# A nanobody against a JAB domain-containing protein

An isoleucine near the end of a helix, flanked by an arginine and a phenylalanine, marked the site where this nanobody met its target, a JAB domain-containing protein. The surface offered hydrophobic side chains and accessible backbone, with charged residues on either side.

Target sequence: MWKQEAEKHFQGCKPAEGCGLLAEKDGKEFFWPCKNLASHLDVEITFAIDPLDYAACEDSGAEVLAVIHSHVEGGAEPSEADKKNCRIFMLDWYIYSIQDDNWHYMETELC

Starting nanobody: DVQLQASGGGSVQAGGSLRLSCVASQNISSFDSMGWYRQVPGSQRERVALIIGDFTFYAGSVEGRFTISRDNAKNSIYLQMNNLKPEDSAVYYCRAAGDESYWGQGTQVTVSS

A model of the two together, with the target as the first chain:
Amino acid sequence: MWKQEAEKHFQGCKPAEGCGLLAEKDGKEFFWPCKNLASHLDVEITFAIDPLDYAACEDSGAEVLAVIHSHVEGGAEPSEADKKNCRIFMLDWYIYSIQDDNWHYMETELC
Amino acid sequence: DVQLQASGGGSVQAGGSLRLSCVASQNISSFDSMGWYRQVPGSQRERVALIIGDFTFYAGSVEGRFTISRDNAKNSIYLQMNNLKPEDSAVYYCRAAGDESYWGQGTQVTVSS
Repeated sequence: MWKQEAEKHFQGCKPAEGCGLLAEKDGKEFFWPCKNLASHLDVEITFAIDPLDYAACEDSGAEVLAVIHSHVEGGAEPSEADKKNCRIFMLDWYIYSIQDDNWHYMETELC
Repeated sequence: DVQLQASGGGSVQAGGSLRLSCVASQNISSFDSMGWYRQVPGSQRERVALIIGDFTFYAGSVEGRFTISRDNAKNSIYLQMNNLKPEDSAVYYCRAAGDESYWGQGTQVTVSS
């Protein structure tokens, strides 16, 4: 299940926020891990999607369905920066709170 | 108030080409991103193409056939659609996003065999 894969990746990214993509190929959804660009910043740093990781996922023949990222501290509620990224990437957005062990989902069309 | 006006749709036979245009009522450089969606009745809208800065992204089904581009002087984005297939038939919408999100009116594309 892609959520378990994402959670494992996010634990490995601590203390930084982790990110990845929800992708689909041949009707099967999976987690595509992305590089953490916020390696030198505090836990409040909003992750920006690396366009090269996005492009690599598409080049593998997969369809990108959503962006997935973690909050290390605090809940899964989106920040204003998270909402803006959801709008500008035109992708649905999942947030996992490591602290609370729960998920939040946003549709890009509603952002 | 931002307005987006999409045009260029029409009917074409499979293998043909169309070019869609989306004109903004304000300077498009003020948006962080712009893109194209399409919708077949009874389905959710799907993103077709996206431009953010110098990066472009495409749905897998249109990769290599469609090209999104931007002309800041004309406050417009375009979607060049080549080698059209019947499954490309849909209403196409442009979207602009930044501090808020805006949608254009749709333009119908119909591809016949």

All structures and verdicts on binding came from prediction, not measurement. Numbering is sequential along each chain rather than by an antibody scheme, and every substitution was in the binder.

## Step 1: Phe57 to Tyr, Tyr58 to Val, Ala59 to Arg

These CDR2 substitutions were predicted to be beneficial and became the current lead. Phe57 had rested against target Tyr54. In a shifted pose, Tyr57 also reached target Ile49, Pro51 and Phe89 and hydrogen-bonded to the Ile49 backbone. Binder positions 58 and 59 stayed peripheral. Tyr57 showed the clearest new chemistry, but this step did not isolate it.

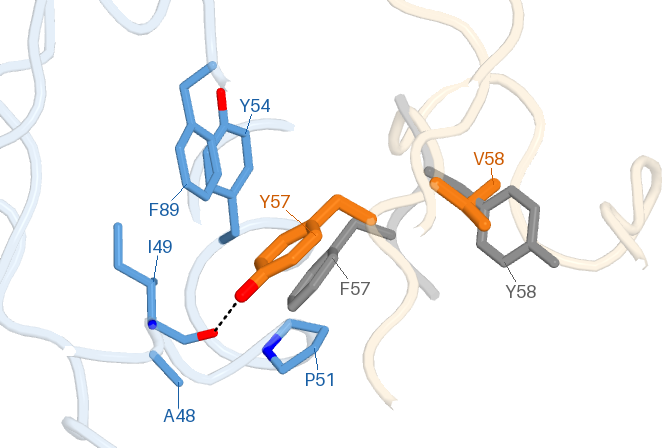
Phe57 to Tyr and Tyr58 to Val (old side chains gray, new orange), with the old binder overlaid on the new pose, beside target Ala48, Ile49, Pro51, Tyr54 and Phe89 (blue). Dashes in these pictures mark polar contacts in a single prediction; only those that persist from model to model count as bonds in the text.

## Step 2: Ser33 to Ala

Changing Ser33 to Ala in CDR1 ranked better and was carried forward. Both residues lay against target Ile88, but serine had lost its hydrogen bond to that backbone in step 1. Removing an unpartnered hydroxyl beside a hydrophobic side chain probably helped.

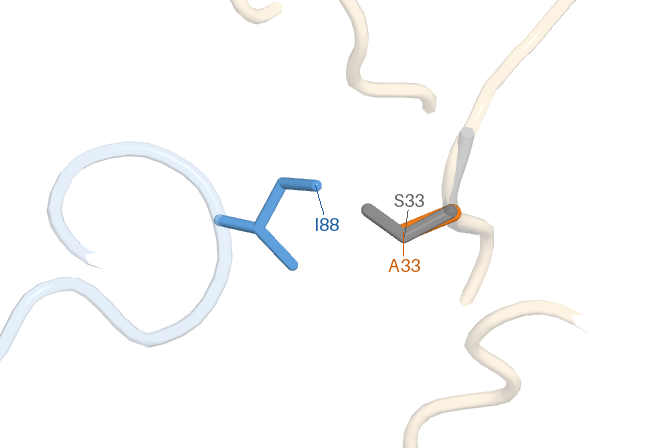
Ser33 to Ala beside target Ile88.

## Step 3: Tyr57 to Leu

Tyr57 to Leu was computed to be strongly unfavorable. Leucine still met target Pro51 and Tyr54 but lost Ile49, Phe89 and the backbone hydrogen bond. Hydrophobicity alone apparently could not replace a long aromatic side chain with a polar tip.

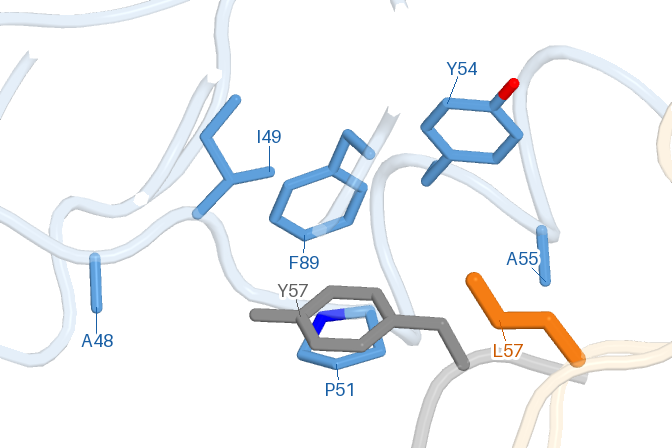
Tyr57 to Leu among target Ile49, Pro51, Tyr54 and Phe89.

## Step 4: Phe55 to Leu, Arg59 to Tyr, Arg95 to Phe

This combination ranked far worse than the current lead. In CDR2, Phe55 had covered target Leu37, Leu41, Ala48 and Pro51, whereas leucine reached only Pro51. In CDR3, Phe95 gave up arginine's hydrogen bonds to the backbone of target Arg87 and Ile88, along with its Met90 contact. Either loss may have outweighed the new contact between Tyr59 and target Tyr54.

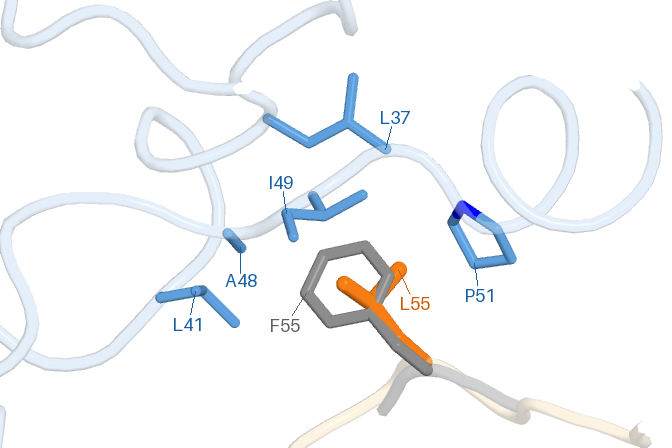
Phe55 to Leu near target Leu37, Leu41, Ala48 and Pro51.

## Step 5: Tyr57 to Arg

Tyr57 to Arg was predicted to be harmful. The pose moved, and arginine formed salt bridges with target Glu58 and Asp59 while leaving Ile49, Pro51 and Phe89. Binder Arg47 lost its own bridge to Glu58, so the new charge pairing seemed a poor exchange for tyrosine's fit.

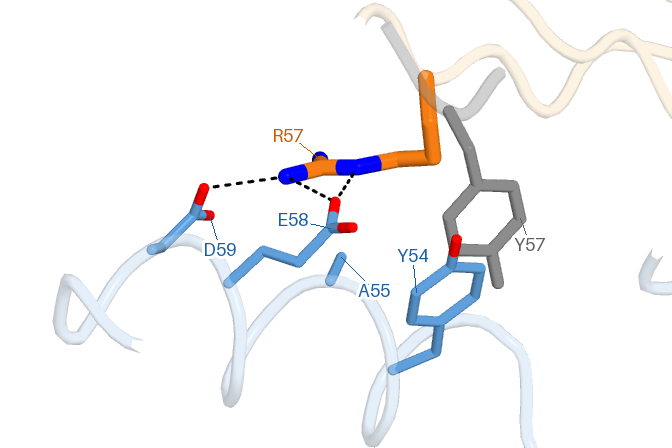
Tyr57 to Arg, with the old binder overlaid on the new pose, near target Tyr54, Ala55, Glu58 and Asp59.

## Step 6: Asp32 to Gly

In CDR1, Asp32 to Gly ranked worse. Aspartate had leaned on target Lys84 and formed a salt bridge with it, while glycine made no lasting contact. This suggested that the site's basic edge benefited from a partner.

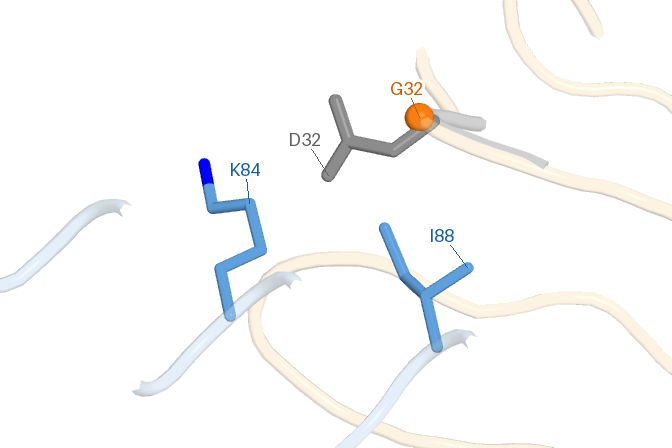
Asp32 to Gly near target Lys84 and Ile88.

## Step 7: Arg95 to Val, Gly98 to Tyr, Asp99 to Gln

Together, these CDR3 substitutions were predicted to be highly deleterious. Valine, short and lacking side-chain donors, kept none of Arg95's contacts with target Arg87, Ile88 and Met90. Binder positions 98 and 99 only grazed the target before and after, making arginine's loss the likeliest cause, though not an isolated one.

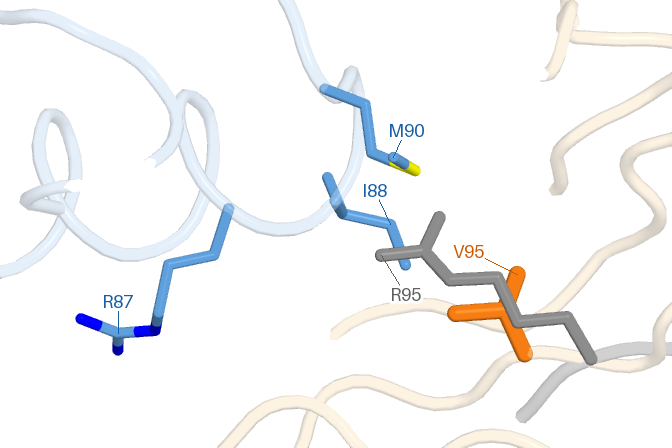
Arg95 to Val near target Arg87, Ile88 and Met90.

## Step 8: Ile52 to Ala, Arg95 to Phe, Asp99 to Glu

This set was computed to be unfavorable. Phe95 preserved contact with target Ile88 and Met90 but could not supply the backbone hydrogen bonds. In CDR2, Ala52 gave up most of isoleucine's contact with target Ile88 and Phe89, while Glu99 in CDR3 remained marginal. Lost polar and hydrophobic contacts may both have contributed.

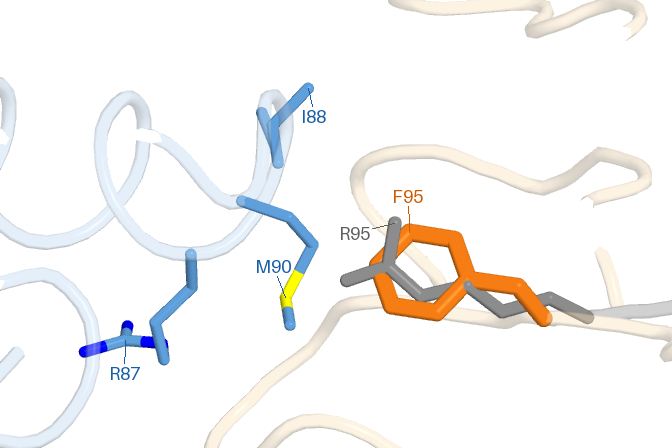
Arg95 to Phe beside target Arg87, Ile88 and Met90.

## Step 9: Asp32 to Val, Arg95 to Tyr, Asp99 to Ser

The resulting design ranked far worse. Val32 lost the salt bridge to target Lys84, Tyr95 retained only its contact with target Ile88, and Ser99 had no stable partner. Removing several polar interactions around one helix plausibly explained the drop.

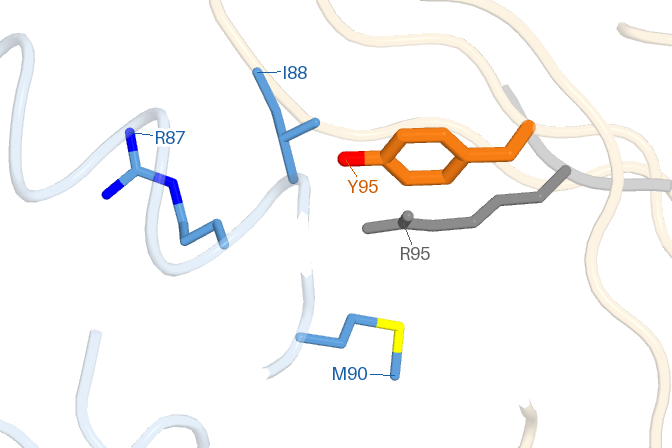
Arg95 to Tyr beside target Arg87, Ile88 and Met90.

## Step 10: Leu50 to Val, Thr56 to Leu, Arg95 to Tyr

These substitutions were predicted to be very harmful. Tyr95 kept contact with target Ile88 and Met90 and a hydrogen bond to the Ile88 backbone, but lost the bond to Arg87. In CDR2, Val50 lost a faint contact with target Ile88, and position 56 still skimmed target Pro51. Such modest changes did not fully explain so large a penalty.

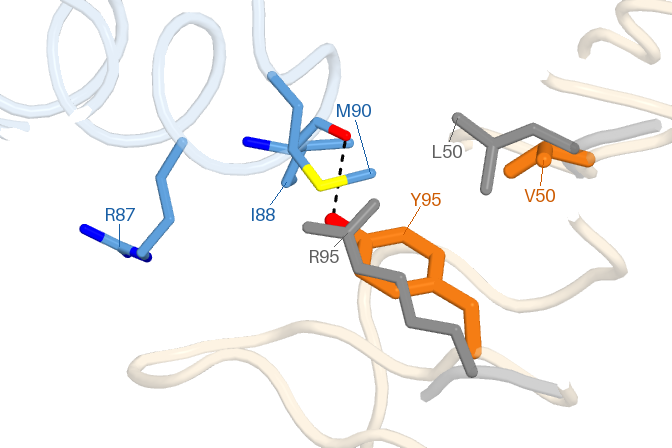
Arg95 to Tyr and Leu50 to Val with target Arg87, Ile88 and Met90.

## Step 11: Ile28 to Leu, Ala33 to Ser, Tyr57 to Phe

This variant, which restored two starting residues, was computed to be strongly unfavorable. The pose shifted, and Phe57 held only target Tyr54, having no hydroxyl to offer the Ile49 backbone. Ser33 regained its hydrogen bond to target Ile88, and position 28 in CDR1 stayed off the interface. The result supported the value of Tyr57 and Ala33 without separating them.

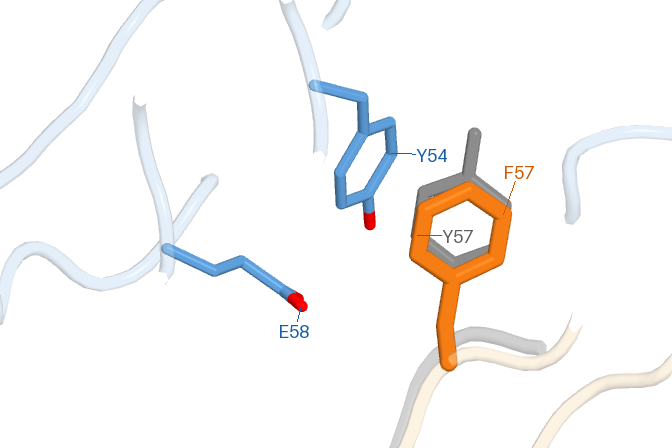
Tyr57 to Phe, with the old binder overlaid on the new pose, near target Tyr54 and Glu58.

## Step 12: Ile52 to Ala, Arg59 to Lys, Ala97 to Val

With these substitutions the design ranked far worse. Ile52 had sat against target Ile88 and Phe89, while binder Arg59 and Ala97 had been peripheral. No reliable pose emerged, so new contacts could not explain the result.

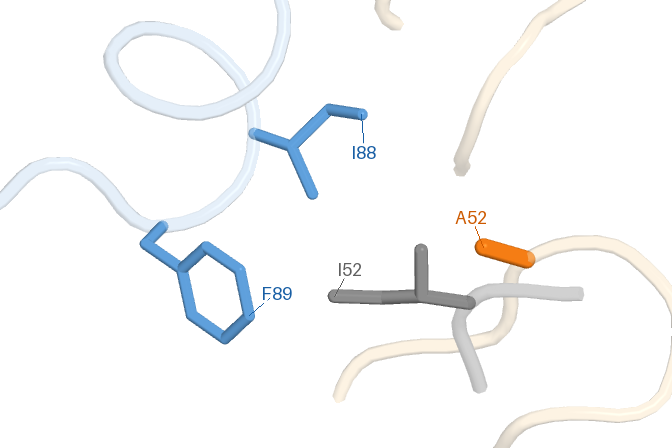
Ile52 to Ala with target Ile88 and Phe89.

## Step 13: Ile52 to Val, Thr56 to Asp, Ser101 to Asp

This combination was predicted to be helpful and became the current lead. Valine, still branched and hydrophobic, retained target Ile88 and Phe89. Asp56 brushed target Pro51 as threonine had, and Asp101 in CDR3 came just within reach of target Met90. A like-charge approach between binder Glu63 and target Asp59 also disappeared, which may have helped, but the contacts credited no single substitution.

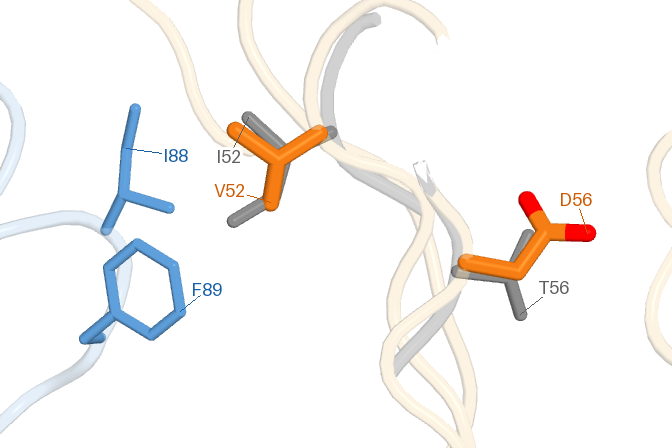
Ile52 to Val and Thr56 to Asp with target Ile88 and Phe89.

## Step 14: Asp32 to Gln, Phe55 to Tyr, Arg59 to His

These changes were predicted to be neutral and were not kept. Gln32 traded the salt bridge with target Lys84 for a hydrogen bond to target Asn85, while binder Asp99 paired with Lys84, perhaps compensating. Tyr55 covered the same patch as phenylalanine, and His59 settled against target Glu58.

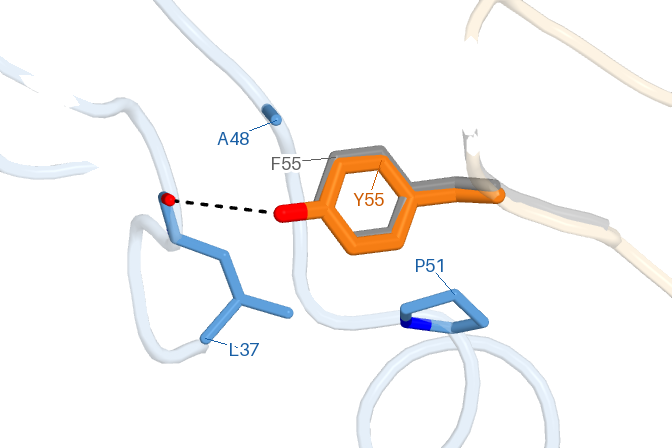
Phe55 to Tyr against target Leu37, Ala48 and Pro51.

## Step 15: Val58 to Gly

Val58 to Gly ranked worse. Valine's light contacts with target Ala55 and Glu58 vanished, as did the hydrogen bond from the binder's Gly60 backbone to Glu58. Glycine's flexibility may have loosened this stretch of the nanobody.

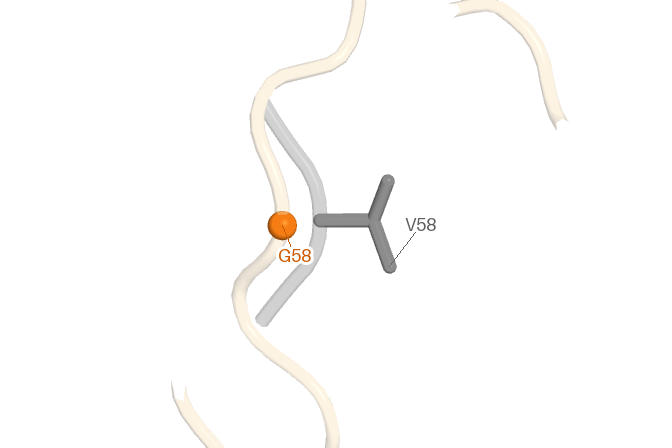
Val58 to Gly, with no target residue near enough to draw.

## Step 16: Val52 to Phe

Val52 to Phe ranked about the same, leaving the current lead in place. The ring kept target Ile88 and Phe89 and added Asn85, suggesting room for extra bulk but no reward for it.

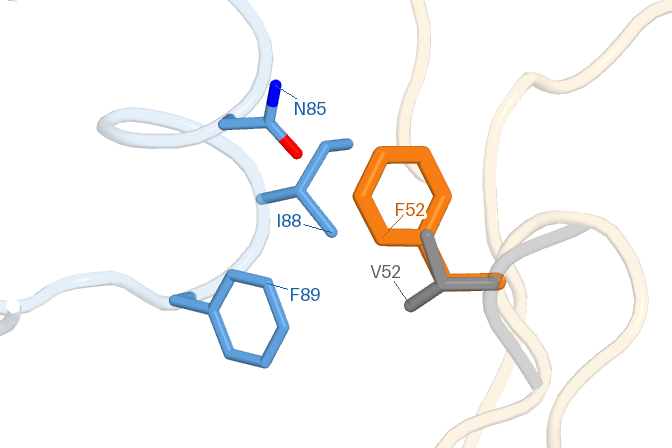
Val52 to Phe beside target Asn85, Ile88 and Phe89.

## The final design

The best design came from step 13 and ranked far better than the start, with a confidently predicted interface. It carried Ser33 to Ala, Ile52 to Val, Thr56 to Asp, Phe57 to Tyr, Tyr58 to Val, Ala59 to Arg and Ser101 to Asp.

Final sequence: DVQLQASGGGSVQAGGSLRLSCVASQNISSFDAMGWYRQVPGSQRERVALIVGDFDYVRGSVEGRFTISRDNAKNSIYLQMNNLKPEDSAVYYCRAAGDEDYWGQGTQVTVSS

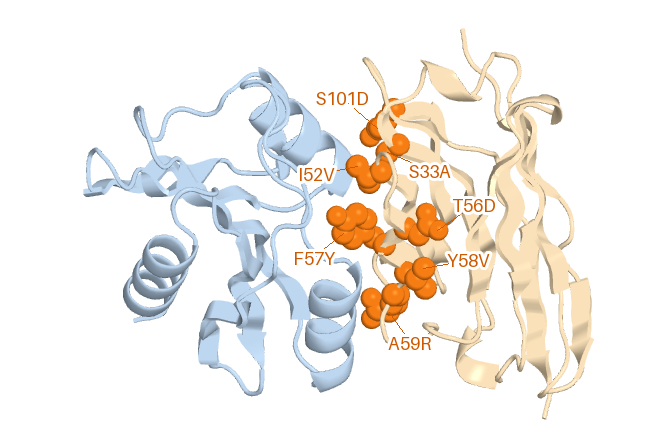
The final complex, with the target pale blue, the binder pale orange and the side chains that differ from the start as orange spheres.

## What this target wants from a binder

The predictions favored hydrophobic coverage anchored by hydrogen bonds to the target's backbone. Binder Tyr57 supplied both around target Ile49, Pro51, Tyr54 and Phe89, as did binder Arg95 around target Arg87, Ile88 and Met90. Every replacement of Tyr57 or Arg95 ranked worse, although Arg95 was never changed alone.

Around these anchors, the favored binder had alanine at 33, a hydrophobic side chain at least as large as valine at 52, and an aromatic ring at 55. Position 32 suited a polar residue reaching target Lys84. In the framework, Arg47 and Gly60 engaged target Glu58, while Tyr37 and Trp103 covered target Met90.

The predictions argued against glycine at binder positions 32 and 58, and against trading Tyr57 for salt bridges. Alanine at 52 and leucine at 55 also looked best avoided, though each was tested only alongside other substitutions.